The target is an NAD(P)-dependent oxidoreductase of the short-chain dehydrogenase/reductase family from Pseudomonadota, and the chain used here may be only one domain of it. The site is an alanine-rich helix together with the loops and strand beside it. The binder is a nanobody, numbered sequentially along its chain rather than by an antibody scheme.

Target sequence: MPNKIILVTGSSSGFGRLTAEALGRAGHTVYAAMRDVAGRNAQNAAELSAIESTDIRPIELDVQSEPSTKAAVEKIIAESGQADVVVHDAGHMMFGPAEAFTPE

Starting nanobody: QVQLQESGGGLVQPGGSLRLSCAASGLSSRGLPMSWYRQAPGKERELVATTYGKNGSDQYADSVKGRFTISRDNAKNTVSLQMNSLKPEDTAVYYCNLFPRKSPDIPSYWGQGTQVTVSS

Predicted complex (target, then binder):
């Protein structure tokens, strides 16, 4: 399976965490999104980032905030050029290049 | 045996700067997350900054963004915290923390702490 740039929401625990780990071990670049990366989830973020031989990148995201979601996608595009897949904590999946909706 | 030793704390006036350093021994910190936490008297320990040691951005608590910078020197097995524009509320014991493995049940390591006091 070709390497993809994947954003996983709700990555601090549960399904989202397991998904981020699995996708990272499969060789994808994973943005492991969670709230309070520099707060209550700091340990969860560090644990994911420490997984050997993966490219899992913790990123701040509040899924209930459009400005937060927009900022996270912009950061992913700036760092990785695109966001190929979004995996929502509840298992929903969305495809498409995020840059198409905001040229500035 | 893994040990973390903080240094660089001290007394400084408001608006001043300090640079904290944390030297790791017994384990290479290369590619592992390292963090600075702080604990003020009567308060719980809180995260200040994290560097993940891989791709991705360093993270900062909102209260220190723009004033503090975390950096890592893999050759010296150290992490540093440059603290600028210090305020009295930055007064705390600062602790270094290292995550040694990707396995979820292995505890992280802590240093003994270094005191930072911001007072006129």
């Amino acid at each position: 399976m070709p390497n993809k740039i994947i954003l996983v929401t709700g990555s601090s625990s549960g399904f989202g965490r397991l998904t981020a780990e699995a996708l990272g071990r499969a060789g994808h670049t994973v943005y492991a999104a969670m709230r309070d990366v520099a707060g209550r989830n700091a340990q969860n973020a560090a644990e994911l980032s420490a997984i050997e031989s993966t490219d899992i990148r913790p990123i701040e995201l509040d899924v209930q905030s459009e400005p937060s979601t927009k900022a996270a996608v912009e950061k992913i595009i700036a760092e990785s050029g695109q966001a190929d897949v979004v995996v929502h904590d509840a298992g929903h999946m969305m495809f498409g290049p995020a840059e198409a909706f905001t040229p500035e | 045996q893994v040990q973390l030793q903080e240094s660089g704390g001290g007394l400084v006036q408001p608006g001043g700067s300090l640079r904290l350093s944390c030297a790791a021994s017994g384990l290479s910190s290369r590619g592992l997350p390292m963090s600075w936490y702080r604990q003020a008297p009567g308060k719980e320990r809180e995260l200040v900054a994290t560097t993940y040691g891989k791709n991705g951005s360093d993270q900062y608590a909102d209260s220190v963004k723009g004033r503090f910078t975390i950096s890592r020197d893999n050759a010296k097995n150290t992490v540093s915290l440059q603290m600028n524009s210090l305020k009295p509320e930055d007064t705390a014991v600062y602790y270094c923390n290292l995550f040694p493995r990707k396995s979820p049940d292995i505890p992280s390591y802590w240093g003994q702490g270094t005191q930072v006091t911001v007072s006129s």

Every structure and outcome described here is computed rather than measured.

At the start, the binder's P33 in CDR1, Y52 in CDR2 and F99 in CDR3 meet the target helix around A46, while framework L47 rests against target A38 and A42. Binder K54 hydrogen bonds to the target backbone where the helix ends, and binder S57 to target K75 and E79. Each mutant alters the binder and is compared with the reference, the best design up to that point.

The first mutant is F99->I, replacing a CDR3 ring that lies against target Q43 and A46. Under this mutation, predicted affinity for the target goes up, and the mutant becomes the reference. Isoleucine keeps A46 and trades Q43 for target E47. A compact hydrophobic side chain probably fits this stretch of helix better than the ring does.

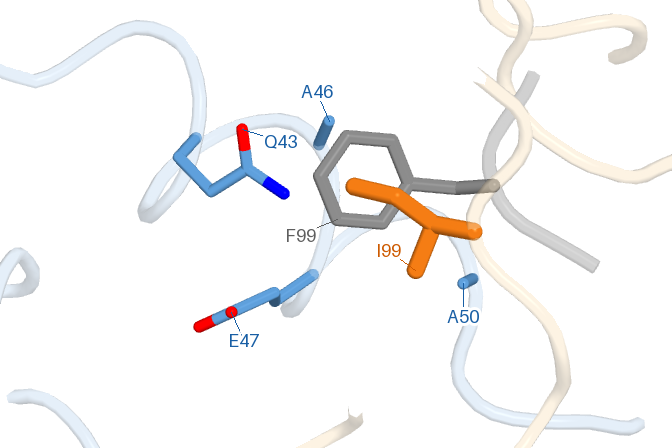
F99->I beside target Q43, A46, E47 and A50, with the old side chain gray, the new one orange and target residues blue. Here and below, any dashes link polar atoms that lie close in one sampled model; some don't hold up in repeat predictions, and the text doesn't count them.

Next, G31->Q changes a CDR1 residue with no stable contact, and P100->R a CDR3 residue that grazes target A50. For this variant, the modelled interface binds about the same, so the reference stays. Neither new side chain finds a lasting partner. Gains elsewhere, including binder R101 against target A50 and I51, may offset packing lost by binder Y52 and K54.

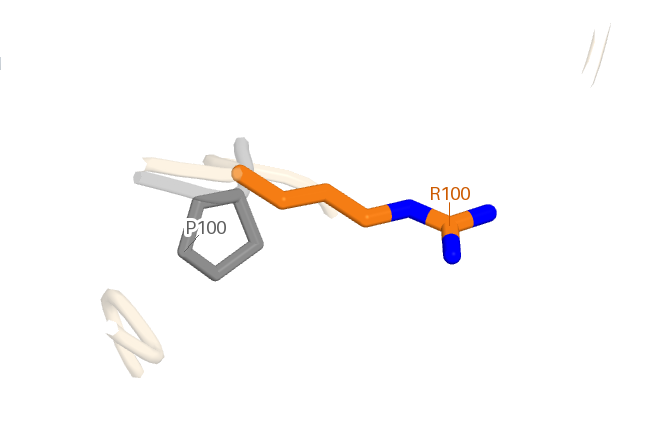
P100->R, with no target residue near enough to be drawn.

G31->Q is then paired with P33->A, which removes a proline resting on target A46 and A50. We'd expect binding to be far weaker than the reference's. No reliable complex emerges, so there are no new contacts to read. Since Q31 is tolerated in the previous mutant, suspicion falls on losing the proline's packing or rigidity in this background.

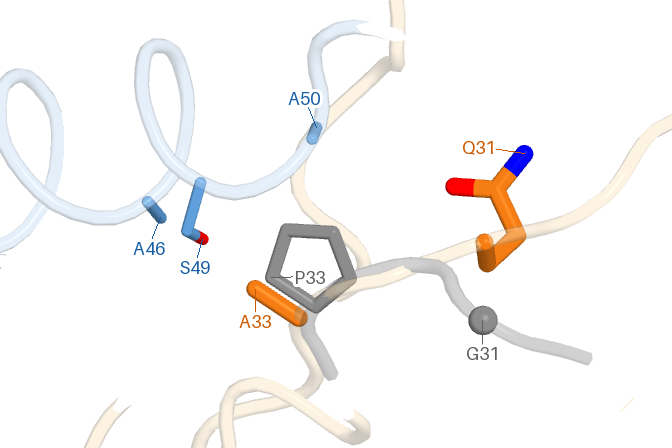
P33->A and G31->Q, with target A46, S49 and A50.

Another mutant combines G31->Q and P33->A with S108->Q, at a CDR3 serine that hydrogen bonds to target Q43. Placed in the reference, the trio shifts predicted binding very unfavorably. The binder again has no dependable placement. The CDR1 pair fares similarly without S108->Q, so this says little about position 108.

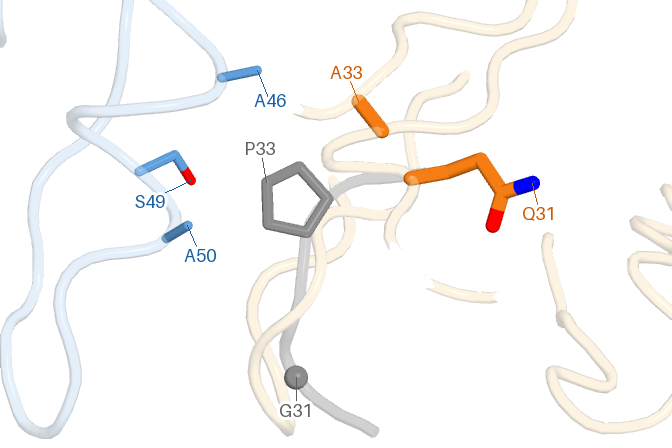
P33->A and G31->Q from the triple mutant, near target A46, S49 and A50.

K54->I, N97->Q and I99->Y come together. The CDR2 lysine bonds to the backbone of target S49, I51 and T54, N97 skims target Q43, and I99 sits against target A46 and E47. Predicted binding is far down against the reference, with no trustworthy structure. Isoleucine cannot supply the lysine's side-chain hydrogen bonds, and tyrosine returns a ring to position 99, but neither explanation is isolated.

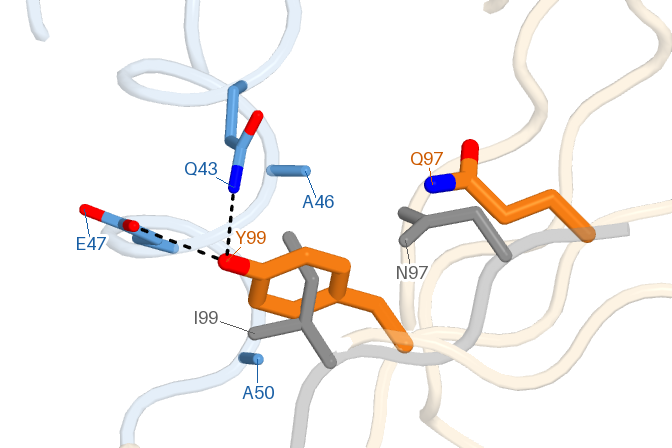
I99->Y and N97->Q, with target Q43, A46, E47 and A50.

Y52->A removes a ring covering target A46, S49 and P58. With it come S103->K, at a CDR3 position with no regular partner, and S108->H, at the serine bonded to target Q43. Under these mutations, computed affinity drops sharply, and the binder's position is unresolved. Losing so much packing surface at 52 is a plausible cause, though the other changes may contribute.

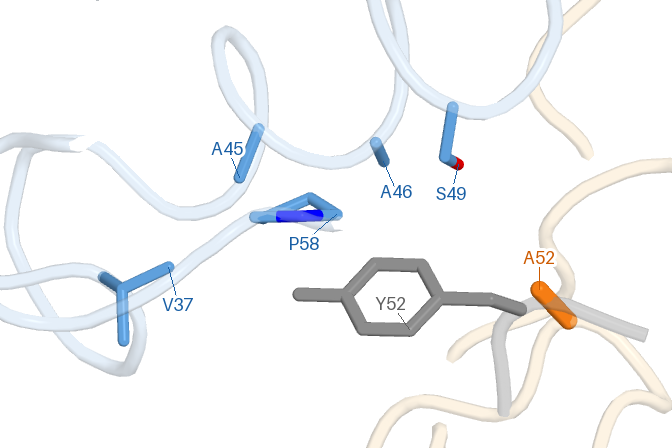
Y52->A laid onto the reference pose, with target V37, A45, A46, S49 and P58.

G31->Q and S108->Q are now tried as a pair, changing the contact-free glycine and the serine that reaches target Q43. The modelled interface binds worse, and no convincing arrangement is found. Contacts therefore cannot explain the loss or assign it to either glutamine.

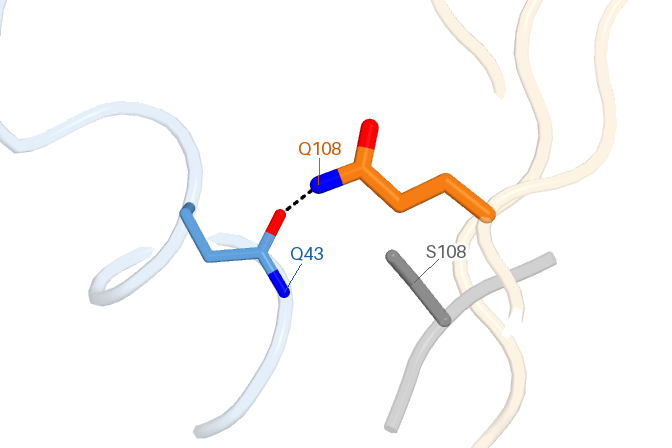
S108->Q beside target Q43.

Y52->H puts a smaller ring where tyrosine meets target A46, S49 and P58, while P104->R changes a CDR3 residue without a consistent contact. We'd expect weaker binding than the reference's. Histidine lies against target A45, A46 and S49 and hydrogen bonds to S49, but no longer reaches P58. R104 finds no partner, and binder S57 loses its bond to target K75. Tyrosine's reach may be worth more than the new bond, although removing P104 could also matter.

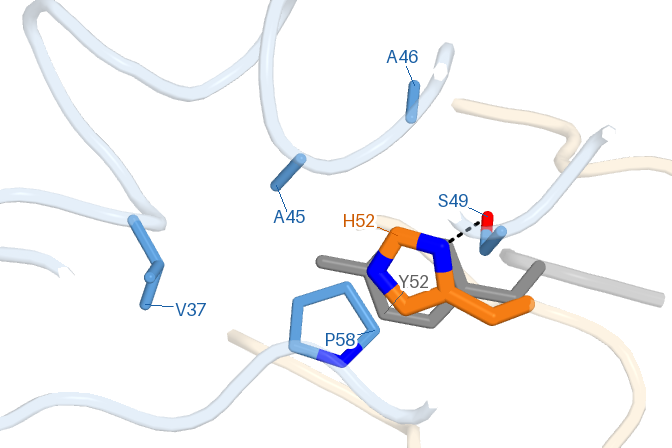
Y52->H among target V37, A45, A46, S49 and P58.

R101->N replaces a CDR3 arginine lying against target E52, and P104->Q replaces the same unengaged proline. In the reference, this pair shifts predicted binding unfavorably. The binder moves, bringing N101 to target E47 and Q104 just within reach of A50. Binder I99 and K102 gain contacts, but P33, L47 and Y52 each lose some packing on the helix, which may be the greater cost.

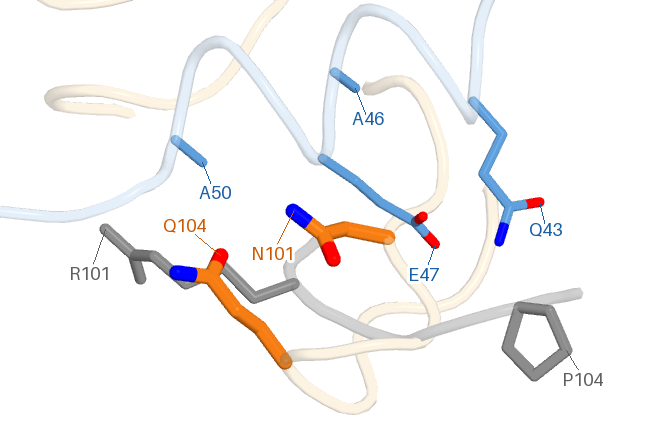
R101->N and P104->Q, with the old binder laid onto the new pose, near target Q43, A46, E47 and A50.

L32->A in CDR1 and K102->Q in CDR3 alter residues with no persistent contact in the reference, and S108->Q again replaces the partner of target Q43. Predicted binding is up, and all three are carried forward. Q108 keeps the hydrogen bond, Q102 brushes target A50, I51 and E52, and binder P33 adds target S49. A32 remains unengaged. These modest changes do not clearly explain the gain, and no single mutation can take the credit.

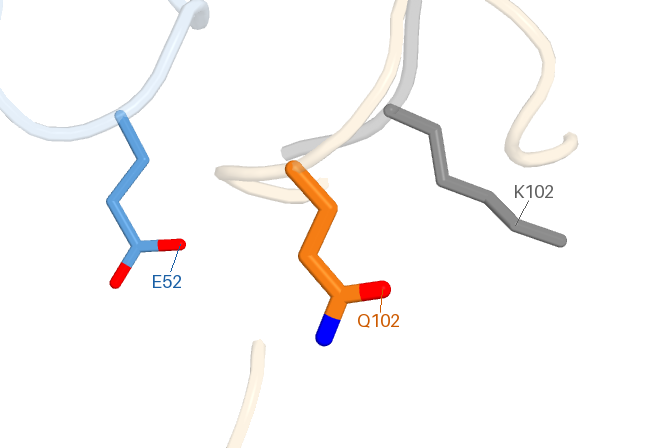
K102->Q near target E52, with the old binder laid onto the new pose.

P100->R and R101->E change neighbors that only graze the target, P100 at A50 and R101 at S49, A50 and E52. Under this pair, predicted affinity goes up, making it the new reference. R100 forms a salt bridge with target E52. E101 forms one with target R25, rests against I51 and E52, and hydrogen bonds to the E52 backbone. Binder I106 also reaches target E47. Matching each charge with its opposite probably accounts for the improvement.

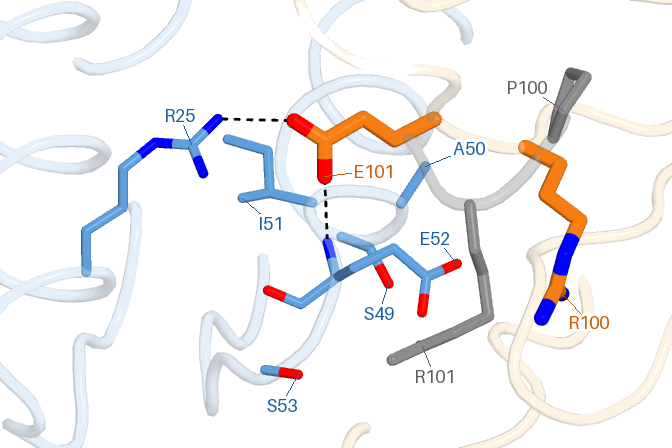
R101->E and P100->R, with target R25 and the stretch from S49 to S53.

P33->Y enlarges the residue against target A46, S49 and A50, and E101->F replaces the glutamate bridging to target R25. The modelled interface binds far worse, with no credible docking. Phenylalanine cannot make the salt bridge, and tyrosine may crowd the helix, so either could be responsible.

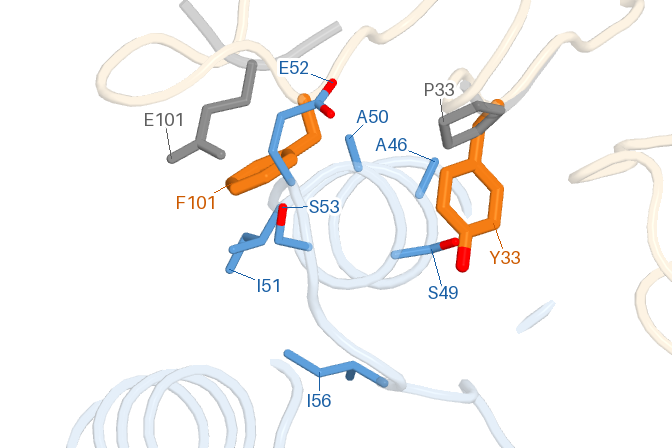
E101->F and P33->Y laid onto the reference pose, with target A46, S49 to S53, and I56.

E101->R alone restores the original residue in place of the glutamate that engages target R25, I51 and E52. We'd expect binding to be weaker than the reference's. Arginine contacts only target A50. Binder R100 also loses its salt bridge, and binder N55 its hold on target D55 and R57. This isolates position 101 and suggests that a negative charge suits the neighborhood of target R25 better than a positive one.

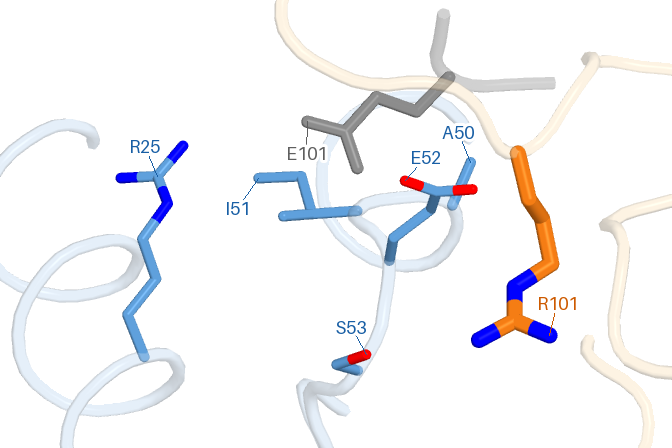
E101->R with target R25, A50, I51, E52 and S53.

G31->Q and P33->A return in the current background, where G31 still has no stable contact and P33 meets target A46, S49 and A50. Placed in this reference, the pair shifts predicted binding favorably and is kept. Q31 hydrogen bonds to the backbone of target S49, I51, S53 and T54 and lies against A50 and E52, while A33 retains A46. Binder K54 gives up its bonds to S49 and I51, so glutamine appears to take over at the end of the helix, perhaps using room the proline vacates.

The same pair fares far worse earlier. The intervening mutations at 32 and in CDR3 presumably make this arrangement accessible.

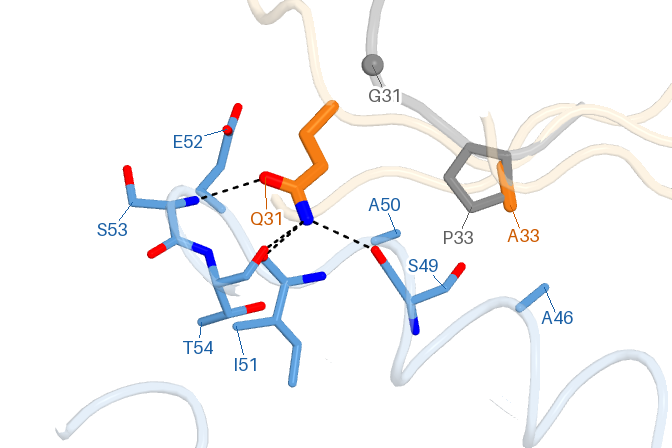
G31->Q and P33->A, with target A46 and the stretch from S49 to T54.

E101->A trims the side chain that bridges to target R25, touches I51 and bonds to the E52 backbone. Predicted binding is down against the reference. Alanine keeps I51 and makes a backbone hydrogen bond with target A50, but loses R25 and E52. With no opposing charge introduced, the loss suggests that the carboxylate itself contributes.

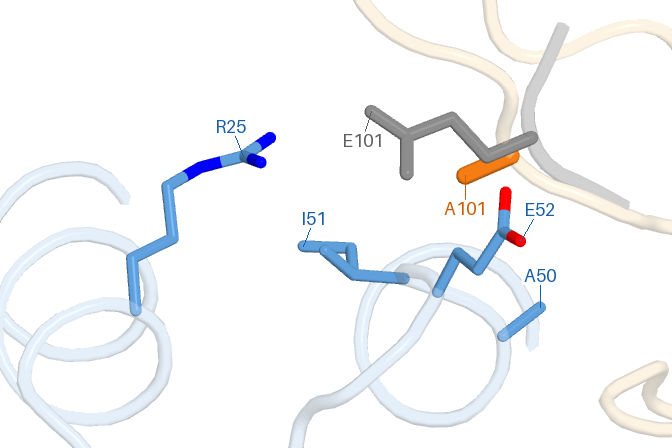
E101->A with target R25, A50, I51 and E52.

R100->Y replaces an arginine that by now only skims target A50, and I106->N a CDR3 isoleucine resting on target E47. Under these mutations, computed affinity holds about steady, and the reference is unchanged. Y100 likewise skims A50, and N106 keeps a light touch on E47. Both positions seem fairly tolerant in this background.

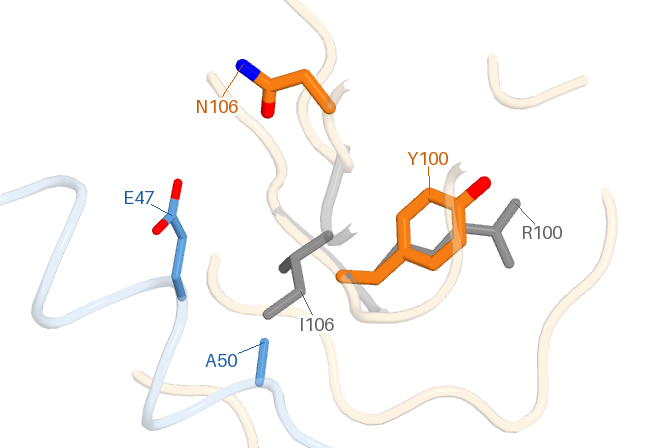
I106->N and R100->Y near target E47 and A50, with the old binder laid onto the new pose.

Y52->L, Q59->D and I99->T alter residues that cover, respectively, target A45, A46, S49 and P58, target V37, and target A46 and E47. The modelled interface binds far worse, and no reliable complex is obtained. Shortening these side chains and adding polarity at 59 and 99 probably erodes packing, though their shares cannot be separated.

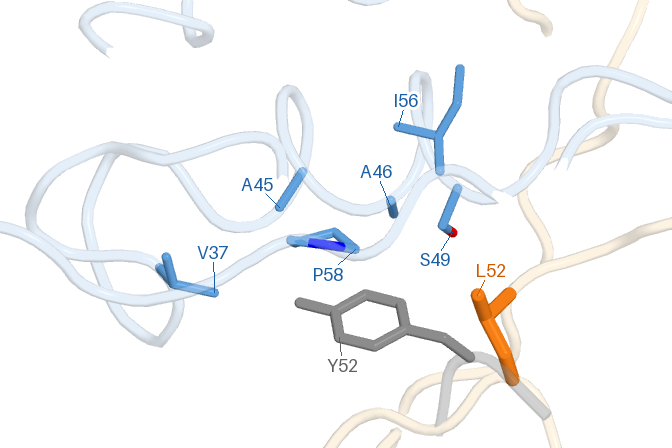
Y52->L laid onto the reference pose, with target V37, A45, A46, S49, I56 and P58.

The best design overall carries G31->Q, L32->A, P33->A, F99->I, P100->R, R101->E, K102->Q and S108->Q. It is predicted to bind far better than the start, with a confidently modelled interface.

Final nanobody: QVQLQESGGGLVQPGGSLRLSCAASGLSSRQAAMSWYRQAPGKERELVATTYGKNGSDQYADSVKGRFTISRDNAKNTVSLQMNSLKPEDTAVYYCNLIREQSPDIPQYWGQGTQVTVSS

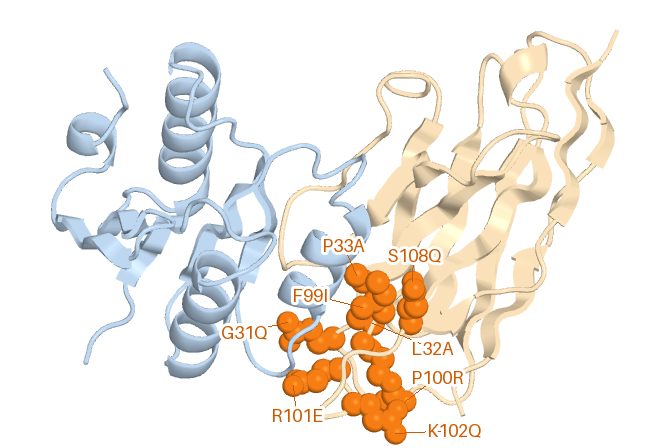
The final complex, with the target pale blue, the binder pale orange and the side chains that differ from the start as orange spheres.

The predictions favor close packing on the helix around target A46, with polar anchors at its end. The clearest preferences in the binder, each supported by single mutations, are isoleucine over phenylalanine at 99 and glutamate at 101, facing target R25. Tyrosine at 52 spans the helix and target P58, and every mutant replacing it fares worse, though always with other changes. Glutamine at 31 satisfies the backbone of target S49 to T54, but is favored only alongside A33 and the earlier mutations at 32 and in CDR3, so these are best kept together.

Binder L47 and Q59 supply further packing around target V37, A38 and A42, while polar N55 and S57 bond to target T54, D55, K75 and E79. Positions 100 and 106 look more open to variation. The predictions argue against arginine or alanine at 101 and a ring at 99 and, less firmly, against shrinking 52 or adding bulk at 33.